User: The target is the toluene tolerance transporter from Anaplasma phagocytophilum, and the binder is a nanobody.
Target sequence: MEELKTRVRVIVLEDKAVRESLGQAVQEVLDFPRLSKFAMGQYWKDADMRQRDEFQDVYSQYIKKVYVTQLKEFAHHGMKILSVRELGEGKYAVRVRLTHPERRDDFIVLEFHIVEASTLKISDIRINNSLSISVNQRTMVNEVIQKYGIDGAISHFRQ
Starting binder sequence: QVQLQESGGGLVQAGGSLRLSCAVSGIDFDDLNLYWYRQAPGKQRELVAIINSLGTTMYADSAKGRFTISRDNTKNTVYLQMDNLKPEDTAVYYCNAFRLFGQYWGQGTQVTVSS

Predicted complex (target, then binder):
């Protein structure tokens, strides 16, 4: 438990003086195979091996970029671990508060869902106890696939 | 604060053209994927056109050949040029920017095509 909490703190709390962005730290520990499969949702069963491999490759690069760019606004936010909870064997939820550097009443709470196997991997992030990032991503990916097919989605998310 | 502002809607006769604009502020525009949706009365909202950060575009079948999505990264604006408009194109048109923490929607702009 204490060793796990320390490892979790390294993942989600970096030294402010050295840390370039929260997004860079997070994208390094994301579970890309799991996230990619989850994002395809109901269309995973319809994808052949080429489509699965290409989508995973393209989507992983897209998500890496998105986490780096869209979490950049929090680069100067204060970060505080609020709690670490066990959700089941090898599964944890870590709640982190990000506070605006000048407006202390302006904050968000992220909940990192972590799976421990050989390493710690982030399986989902929830915001303010409600919005799952992975569910939000699946919604958009599925809308693109519904309208343009799996190959259309591969082309759309290519970076 | 992220804001999306649509403009350019209005009343037009069938066969006519309109250009919709969506100005985006409060986020880094250049790396966004951008989307135009529409919602006709009594119908579900539908995706009409998409453009990724590289400028790759895709269209719904109902829009192909008539609508053109484009972006101007110097003005942080995405456009929907609508040509040869038909009465069935009558709807509220929304732009959308998709983010990790949710979607951002404009207020919509009404397009009405009379026969």
């Amino acid at each position: 438990m204490e060793e796990l909490k320390t490892r979790v703190r390294v993942i989600v709390l970096e030294d402010k003086a050295v840390r370039e962005s929260l997004g860079q730290a997070v994208q390094e520990v994301l579970d890309f195979p799991r996230l990619s499969k989850f994002a395809m949702g109901q269309y995973w069963k319809d994808a052949d091996m080429r489509q699965r491999d290409e989508f995973q490759d393209v989507y992983s690069q897209y998500i890496k970029k998105v986490y780096v760019t869209q979490l950049k606004e929090f680069a100067h936010h204060g970060m505080k671990i609020l709690s670490v909870r066990e959700l089941g064997e090898g599964k944890y939820a870590v709640r982190v508060r990000l506070t605006h550097p000048e407006r202390r009443d302006d904050f968000i709470v992220l909940e990192f869902h972590i799976v421990e196997a050989s390493t710690l991997k982030i399986s989902d992030i929830r915001i303010n106890n409600s919005l799952s990032i992975s569910v939000n991503q699946r919604t958009m990916v599925n809308e693109v696939i519904q309208k343009y097919g799996i190959d259309g989605a591969i082309s759309h998310f290519r970076q | 604060q992220v804001q999306l502002q649509e403009s350019g809607g209005g009343l037009v006769q069938a066969g006519g053209s309109l250009r919709l604009s969506c100005a985006v502020s409060g986020i880094d525009f250049d790396d966004l994927n951008l989307y135009w949706y529409r919602q006709a009365p009594g119908k579900q909202r539908e995706l009409v056109a998409i453009i990724n950060s590289l400028g790759t575009t895709m269209y719904a079948d109902s829009a192909k050949g008539r609508f053109t999505i484009s972006r101007d990264n110097t003005k942080n604006t995405v456009y929907l040029q609508m040509d040869n408009l038909k009465p069935e194109d009558t709807a509220v048109y929304y732009c959308n920017a998709f983010r990790l923490f949710g979607q951002y929607w404009g207020q919509g702009t009404q397009v009405t095509v009379s026969s």
Structures and outcomes alike are computed: a model builds each interface and a score predicts how well it binds, so nothing here is measured. First variant: tyrosine 35 to isoleucine with tyrosine 59 to valine. What do the old residues touch, and what happens?

Reply: Numbering is sequential along each chain. Binder Tyr35, in CDR1, rests against target Met140 and His156 and hydrogen-bonds to His156. Tyr59, in CDR2, only grazes target Tyr148. Predicted affinity falls sharply, so the starting design remains the incumbent. The model no longer settles on a trustworthy placement, leaving no new contacts to read. A likely factor is that isoleucine has neither the ring nor the hydroxyl that Tyr35 offers His156, though the pair doesn't separate the two substitutions.

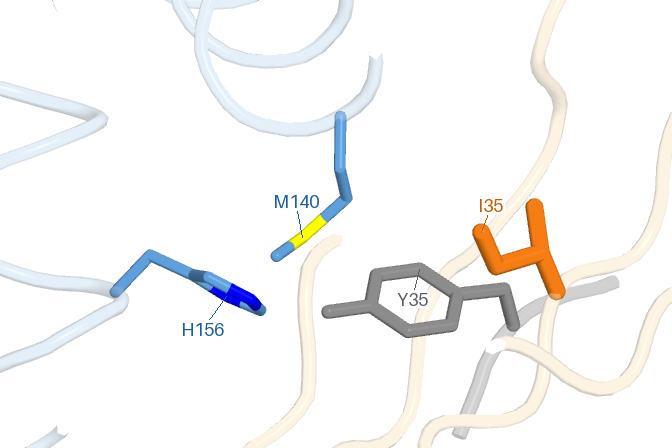
Tyrosine 35 to isoleucine beside target Met140 and His156, with the old side chain gray, the new one orange and the target's residues blue. Only one of the repeated predictions is pictured each time, with dashes for its possible hydrogen bonds; the text follows the consensus of the predictions, so the two can differ.

User: Next, serine 53 to leucine in CDR2, together with leucine 100 to proline in CDR3.

Reply: Ser53 sits at the edge, lightly touching target Lys65 and Gln159. Leu100 is more deeply involved: it lies against Val66, Tyr67, Gln70 and Ile133, while its backbone hydrogen-bonds to Gln70 and Asn136. The variant is far inferior by the score, and the starting design stays in place. Its interface can't be modelled with confidence. Proline probably hurts, since it lacks the backbone NH of other residues and stiffens the loop, but leucine 53 may contribute.

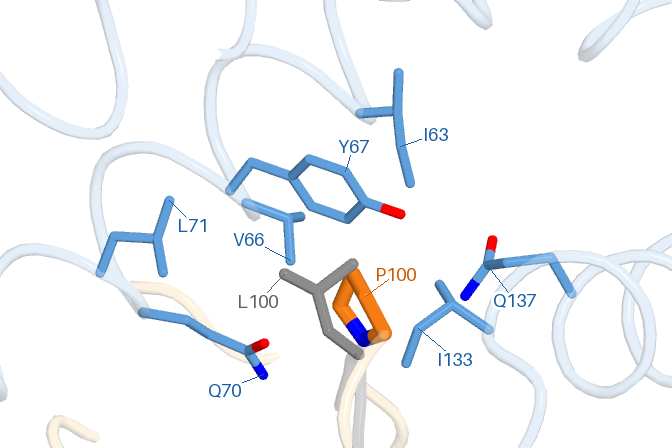
Leucine 100 to proline, among target Val66, Tyr67, Gln70 and Ile133.

User: What about leucine 54 to phenylalanine and glutamine 103 to lysine?

Reply: Leu54, in CDR2, leans on target Gln159. Gln103, late in CDR3, has slight contact with Asn136 and Met140. By the score this variant is inferior, plainly though not drastically, and the incumbent is unchanged. No dependable pose emerges. Perhaps the bulkier phenylalanine fits poorly at this rim, or lysine's charge is unwelcome near Met140; the test can't tell which.

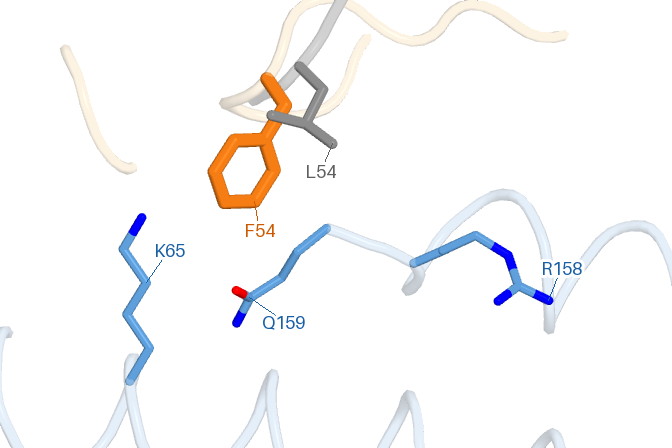
Leucine 54 to phenylalanine, near target Lys65, Arg158 and Gln159.

User: Then methionine 58 to isoleucine, with leucine 100 to methionine.

Reply: Met58, in CDR2, nestles against target Tyr148, Gly152 and His156. Leu100 still has the packing and backbone hydrogen bonds described above. Predicted affinity drops a long way, and the starting design is kept. The model is again unsure how the partners meet. Both new residues are hydrophobic, so lost greasiness is not the explanation; a change of side-chain shape at one or both sites is a reasonable guess.

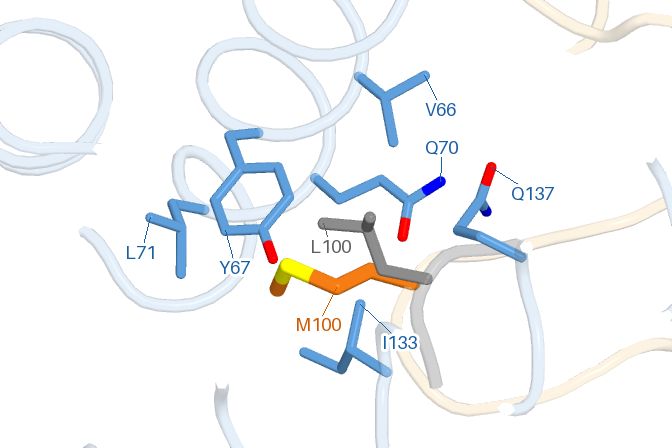
Leucine 100 to methionine, beside target Val66, Tyr67, Gln70 and Ile133.

User: Now a single substitution: glycine 102 to tyrosine.

Reply: Gly102, in CDR3, makes only light contact with target Leu131 and Asn136. On this background the variant scores far below the incumbent, which therefore stands. Its predicted pose is unreliable. Going from no side chain to a large aromatic one may crowd the loop here, but no trusted contact shows that directly.

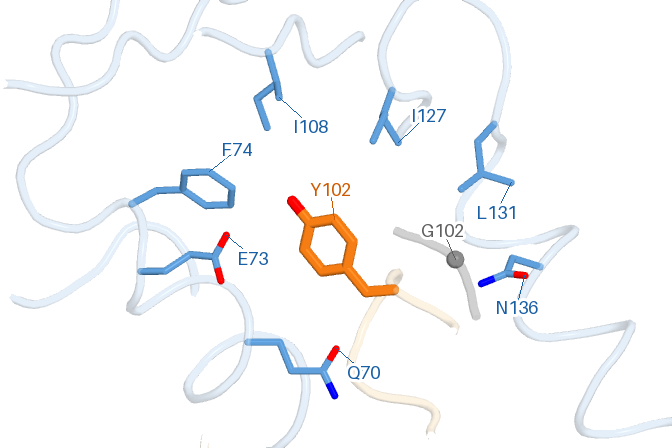
Glycine 102 to tyrosine, laid onto the earlier design's pose near target Leu131 and Asn136.

User: And glycine 102 to arginine, alongside leucine 32 to serine?

Reply: Leu32, in CDR1, has no lasting contact with the target, and Gly102 has the same light touch on Leu131 and Asn136. The result is another steep predicted loss; the starting design carries on. The complex has no well-defined placement. Arginine brings both bulk and charge close to greasy Leu131, a plausible problem, although serine 32 could also matter.

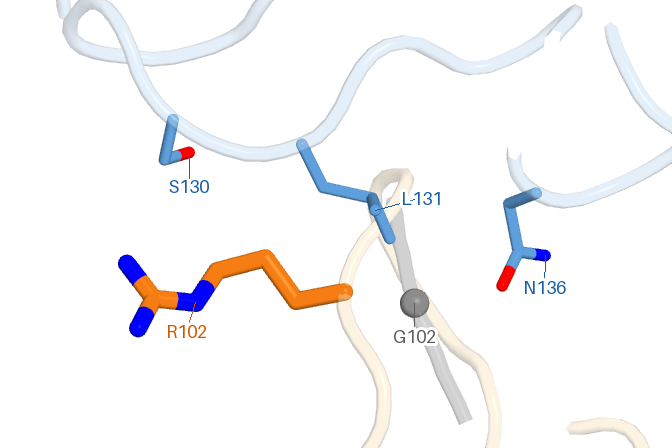
Glycine 102 to arginine, near target Ser130, Leu131 and Asn136.

User: Next come asparagine 52 to histidine and phenylalanine 101 to tyrosine.

Reply: Asn52, in CDR2, uses its side chain to hydrogen-bond to the backbone of target His156. Phe101, in CDR3, is lodged against Leu71, Phe74 and Ile127. This variant is much inferior by the score, so nothing is carried forward. The modelled interface can't be trusted. One possible cause is tyrosine's polar hydroxyl in a hydrophobic setting; another is the replacement of Asn52. The two aren't tested apart.

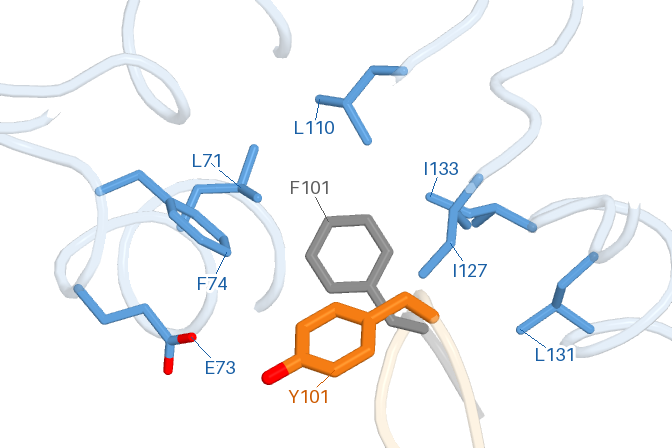
Phenylalanine 101 to tyrosine, laid onto the earlier design's pose among target Leu71, Phe74 and Ile127.

User: How do leucine 54 to glycine and arginine 99 to tyrosine fare?

Reply: Leu54 leans on target Gln159. Arg99, in CDR3, does several jobs: its side chain hydrogen-bonds to the backbone of Gln70 and forms a salt bridge with Glu73, it packs on Gln70, and its own backbone hydrogen-bonds to Asn136. Predicted affinity rises, and this variant becomes the incumbent, carrying Gly54 and Tyr99. Gly54 has no steady contact; Tyr99 still packs on Gln70 and hydrogen-bonds to Glu73. Tyrosine can thus stay engaged without a charge, but the listed contacts are fewer than before and don't explain the gain.

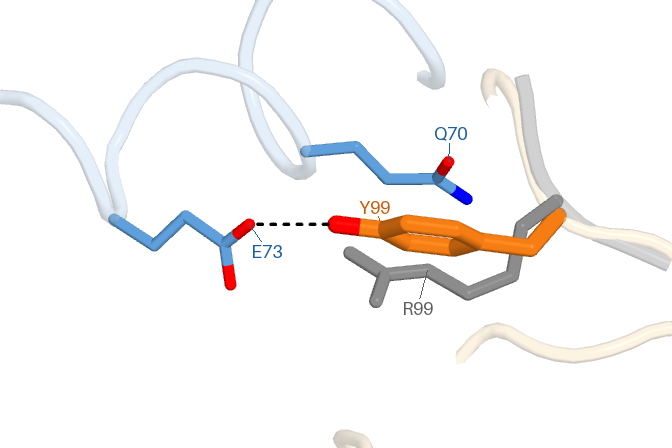
Arginine 99 to tyrosine, facing target Gln70 and Glu73.

User: On that new incumbent, tyrosine 35 to leucine by itself.

Reply: Tyr35 still occupies its place against target Met140 and His156, hydrogen bond included. The predicted affinity of this variant is far lower, and the incumbent holds. No firm pose is found. Leucine is greasy enough for Met140 but can't hydrogen-bond to His156 through its side chain, which probably matters. With only one residue altered, the loss belongs to this substitution.

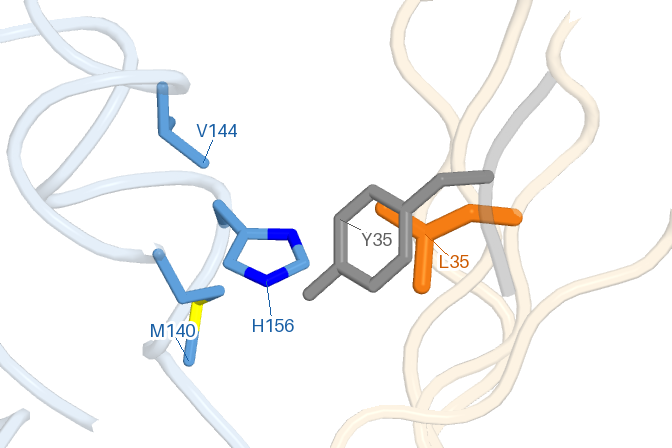
Tyrosine 35 to leucine, beside target Met140, Val144 and His156.

User: Also alone: glycine 54 to aspartate.

Reply: Gly54 has no steady partner on the target. The score puts this variant far behind, so Gly54 is retained. Asp54 merely brushes Gln159. Elsewhere, binder Asn52 gains a hydrogen bond to His156, while Tyr99 loses its hydrogen bond to Glu73. Those modest shifts don't account for so large a fall. The substitution is responsible, but its mechanism stays open.

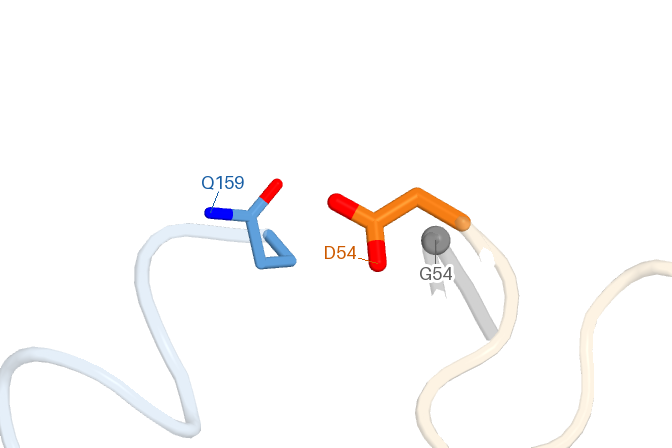
Glycine 54 to aspartate, near target Gln159.

User: Then threonine 57 to alanine and phenylalanine 98 to tyrosine.

Reply: Thr57, in CDR2, has no lasting target contact, while Phe98, in CDR3, packs on Met140. The variant is superior by the score and replaces the incumbent, so Ala57 and Tyr98 are carried forward. Ala57 remains out of contact. Tyr98 keeps Met140 and adds a hydrogen bond to Glu143, though Tyr99 loses its packing on Gln70. An aromatic ring with a polar end plausibly suits this mixed patch, but alanine 57 isn't ruled out as a contributor.

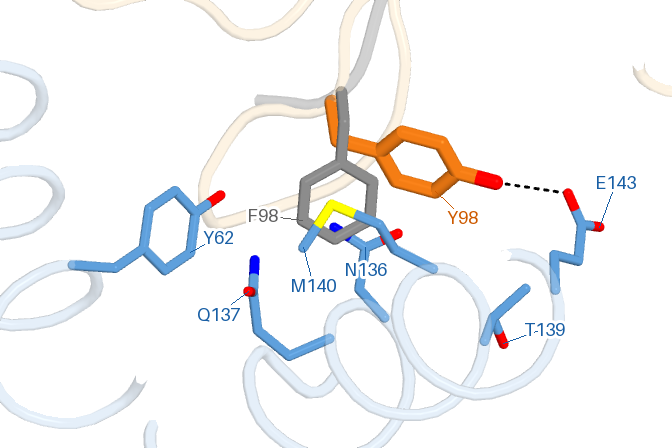
Phenylalanine 98 to tyrosine, with target Met140 and Glu143 among its neighbors.

User: Asparagine 52 to threonine with phenylalanine 101 to isoleucine?

Reply: In this incumbent, Asn52's side chain hydrogen-bonds to the backbone of target Ser155, His156 and Arg158, and the residue packs on His156. Phe101 fills a greasy spot by Leu110, Ile127 and Ile133. Predicted affinity falls heavily, and both original residues stay. The model offers no dependable arrangement. Isoleucine is hydrophobic but smaller and not aromatic, so it may fill the pocket less well; losing Asn52 is an equally open explanation.

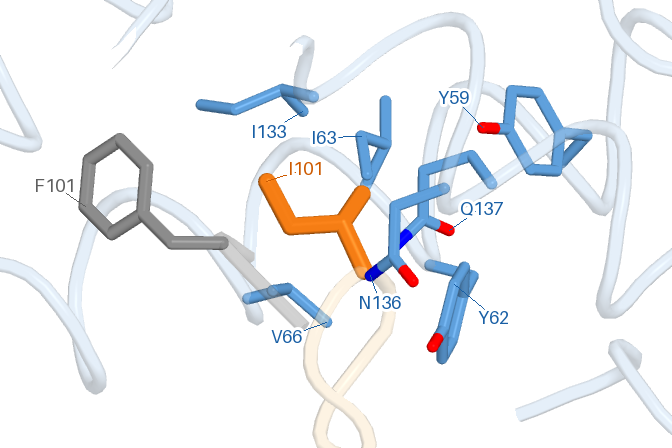
Phenylalanine 101 to isoleucine, laid onto the earlier design's pose near target Ile133 and Asn136.

User: Glycine 102 to tyrosine again, now on the current incumbent.

Reply: Here Gly102 hydrogen-bonds to target Asn136 through its backbone. This time predicted affinity rises, and Tyr102 joins the incumbent. That backbone bond survives, and the new side chain packs on Leu131, a sensible match for an aromatic ring. Tyr98 also gains packing on Thr139, and Tyr99 regains Gln70, while Leu100 gives up Tyr67 and Ile133. The same substitution did badly in the starting design; residues 54, 57, 98 and 99 have changed since, and which of them makes the difference is unknown.

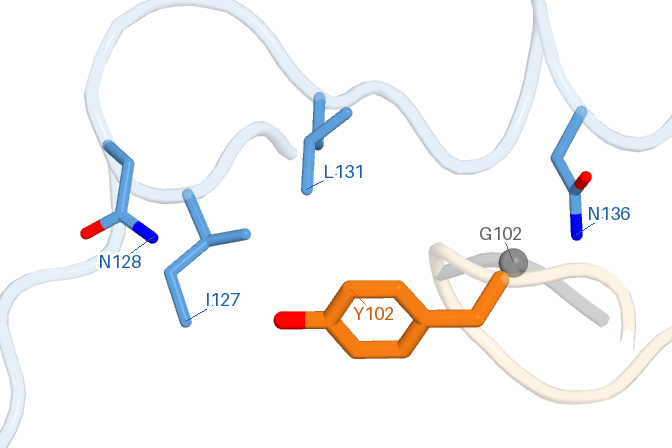
Glycine 102 to tyrosine, beside target Leu131 and Asn136.

User: Now tyrosine 99 to phenylalanine and phenylalanine 101 to arginine.

Reply: Tyr99 packs on target Gln70, and its side chain hydrogen-bonds to that residue's backbone. Phe101 is surrounded by Leu110, Ile125, Arg126, Ile127, Leu131, Ser132 and Ile133. The variant is far inferior by the score; the incumbent survives. The binder shifts in the model, and neither new residue keeps a steady contact. Packing by Ile50 on Val144, Tyr98 on Thr139 and Tyr102 on Leu131 disappears too. A charged arginine is a likely misfit in so hydrophobic a pocket, though phenylalanine 99 also loses a hydroxyl.

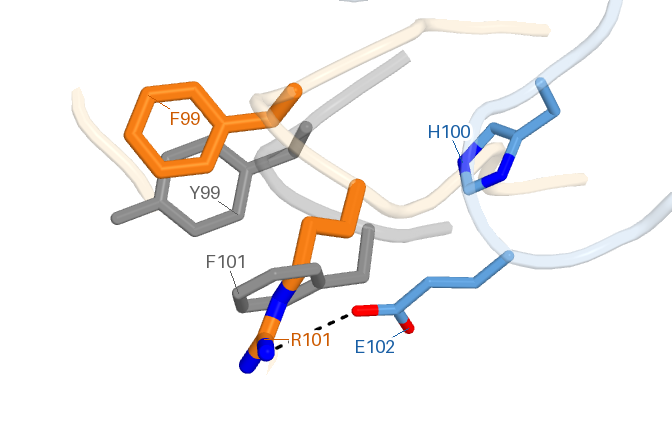
Phenylalanine 101 to arginine and tyrosine 99 to phenylalanine, with the old binder laid onto the new pose and target His100 and Glu102 drawn.

User: Last, serine 53 to threonine.

Reply: Ser53 lightly touches target Lys65 and Gln159. Predicted affinity is essentially level, so the incumbent is kept, with Ser53. Thr53 still grazes Lys65, but binder Asp31 loses its packing and salt bridge there. Why that loss costs so little isn't clear from the contacts; the substitution itself is small and conservative.

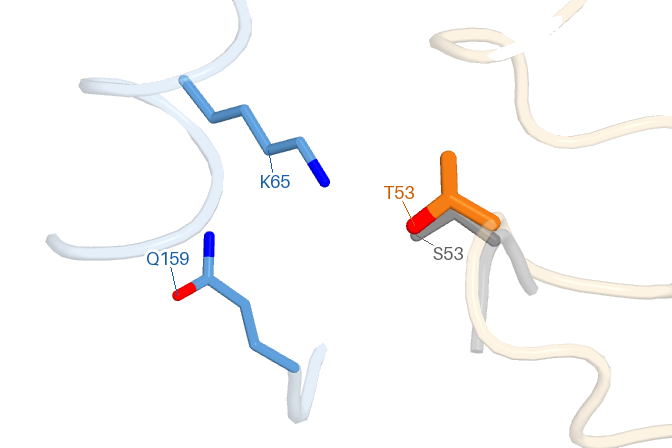
Serine 53 to threonine, near target Lys65 and Gln159.

User: So which design finishes best, and what does this target want?

Reply: The best is the one carrying Gly54, Ala57, Tyr98, Tyr99 and Tyr102, with predicted affinity far above the start.
Final binder sequence: QVQLQESGGGLVQAGGSLRLSCAVSGIDFDDLNLYWYRQAPGKQRELVAIINSGGTAMYADSAKGRFTISRDNTKNTVYLQMDNLKPEDTAVYYCNAYYLFYQYWGQGTQVTVSS

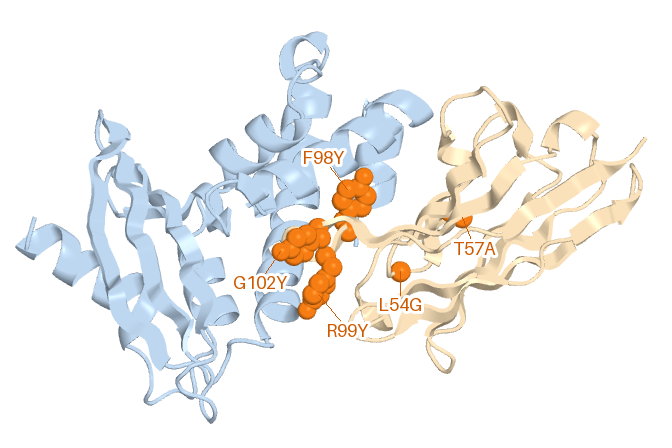
The whole final complex, with the target pale blue, the binder pale orange and the side chains that differ from the start shown as orange spheres.

User: Which positions carry the interface, and what should a designer avoid?

Reply: The predictions favor a greasy, aromatic CDR3 framed by a few polar contacts. At 101, keep phenylalanine in the pocket lined by target Leu110, Ile127, Leu131 and Ile133; tyrosine, isoleucine and arginine all accompany large losses, though always beside another substitution. At 100, leucine is the safe choice, since proline and methionine both appear in failing pairs. Tyrosines at 98 and 99 belong to improved designs, near Met140 and Gln70 respectively, but neither is tested alone. Tyrosine 102 suits Leu131 only in the later background, so context matters.

In CDR1, Tyr35 deserves protection: leucine alone is enough to ruin the prediction, and isoleucine fails in a pair. Asp31 offers a charge match to target Lys65, though the last variant suggests it may be dispensable. In CDR2, Asn52 and Met58 are best left alone around His156, with the caution that their replacements are tested only in pairs. Glycine works at 54, where aspartate is clearly disfavored and phenylalanine doubtful. Position 53 tolerates threonine; leucine there is tested only beside proline 100.

Above all, avoid putting charge or polarity into the pocket around Phe101, and retest a promising substitution when its surroundings change.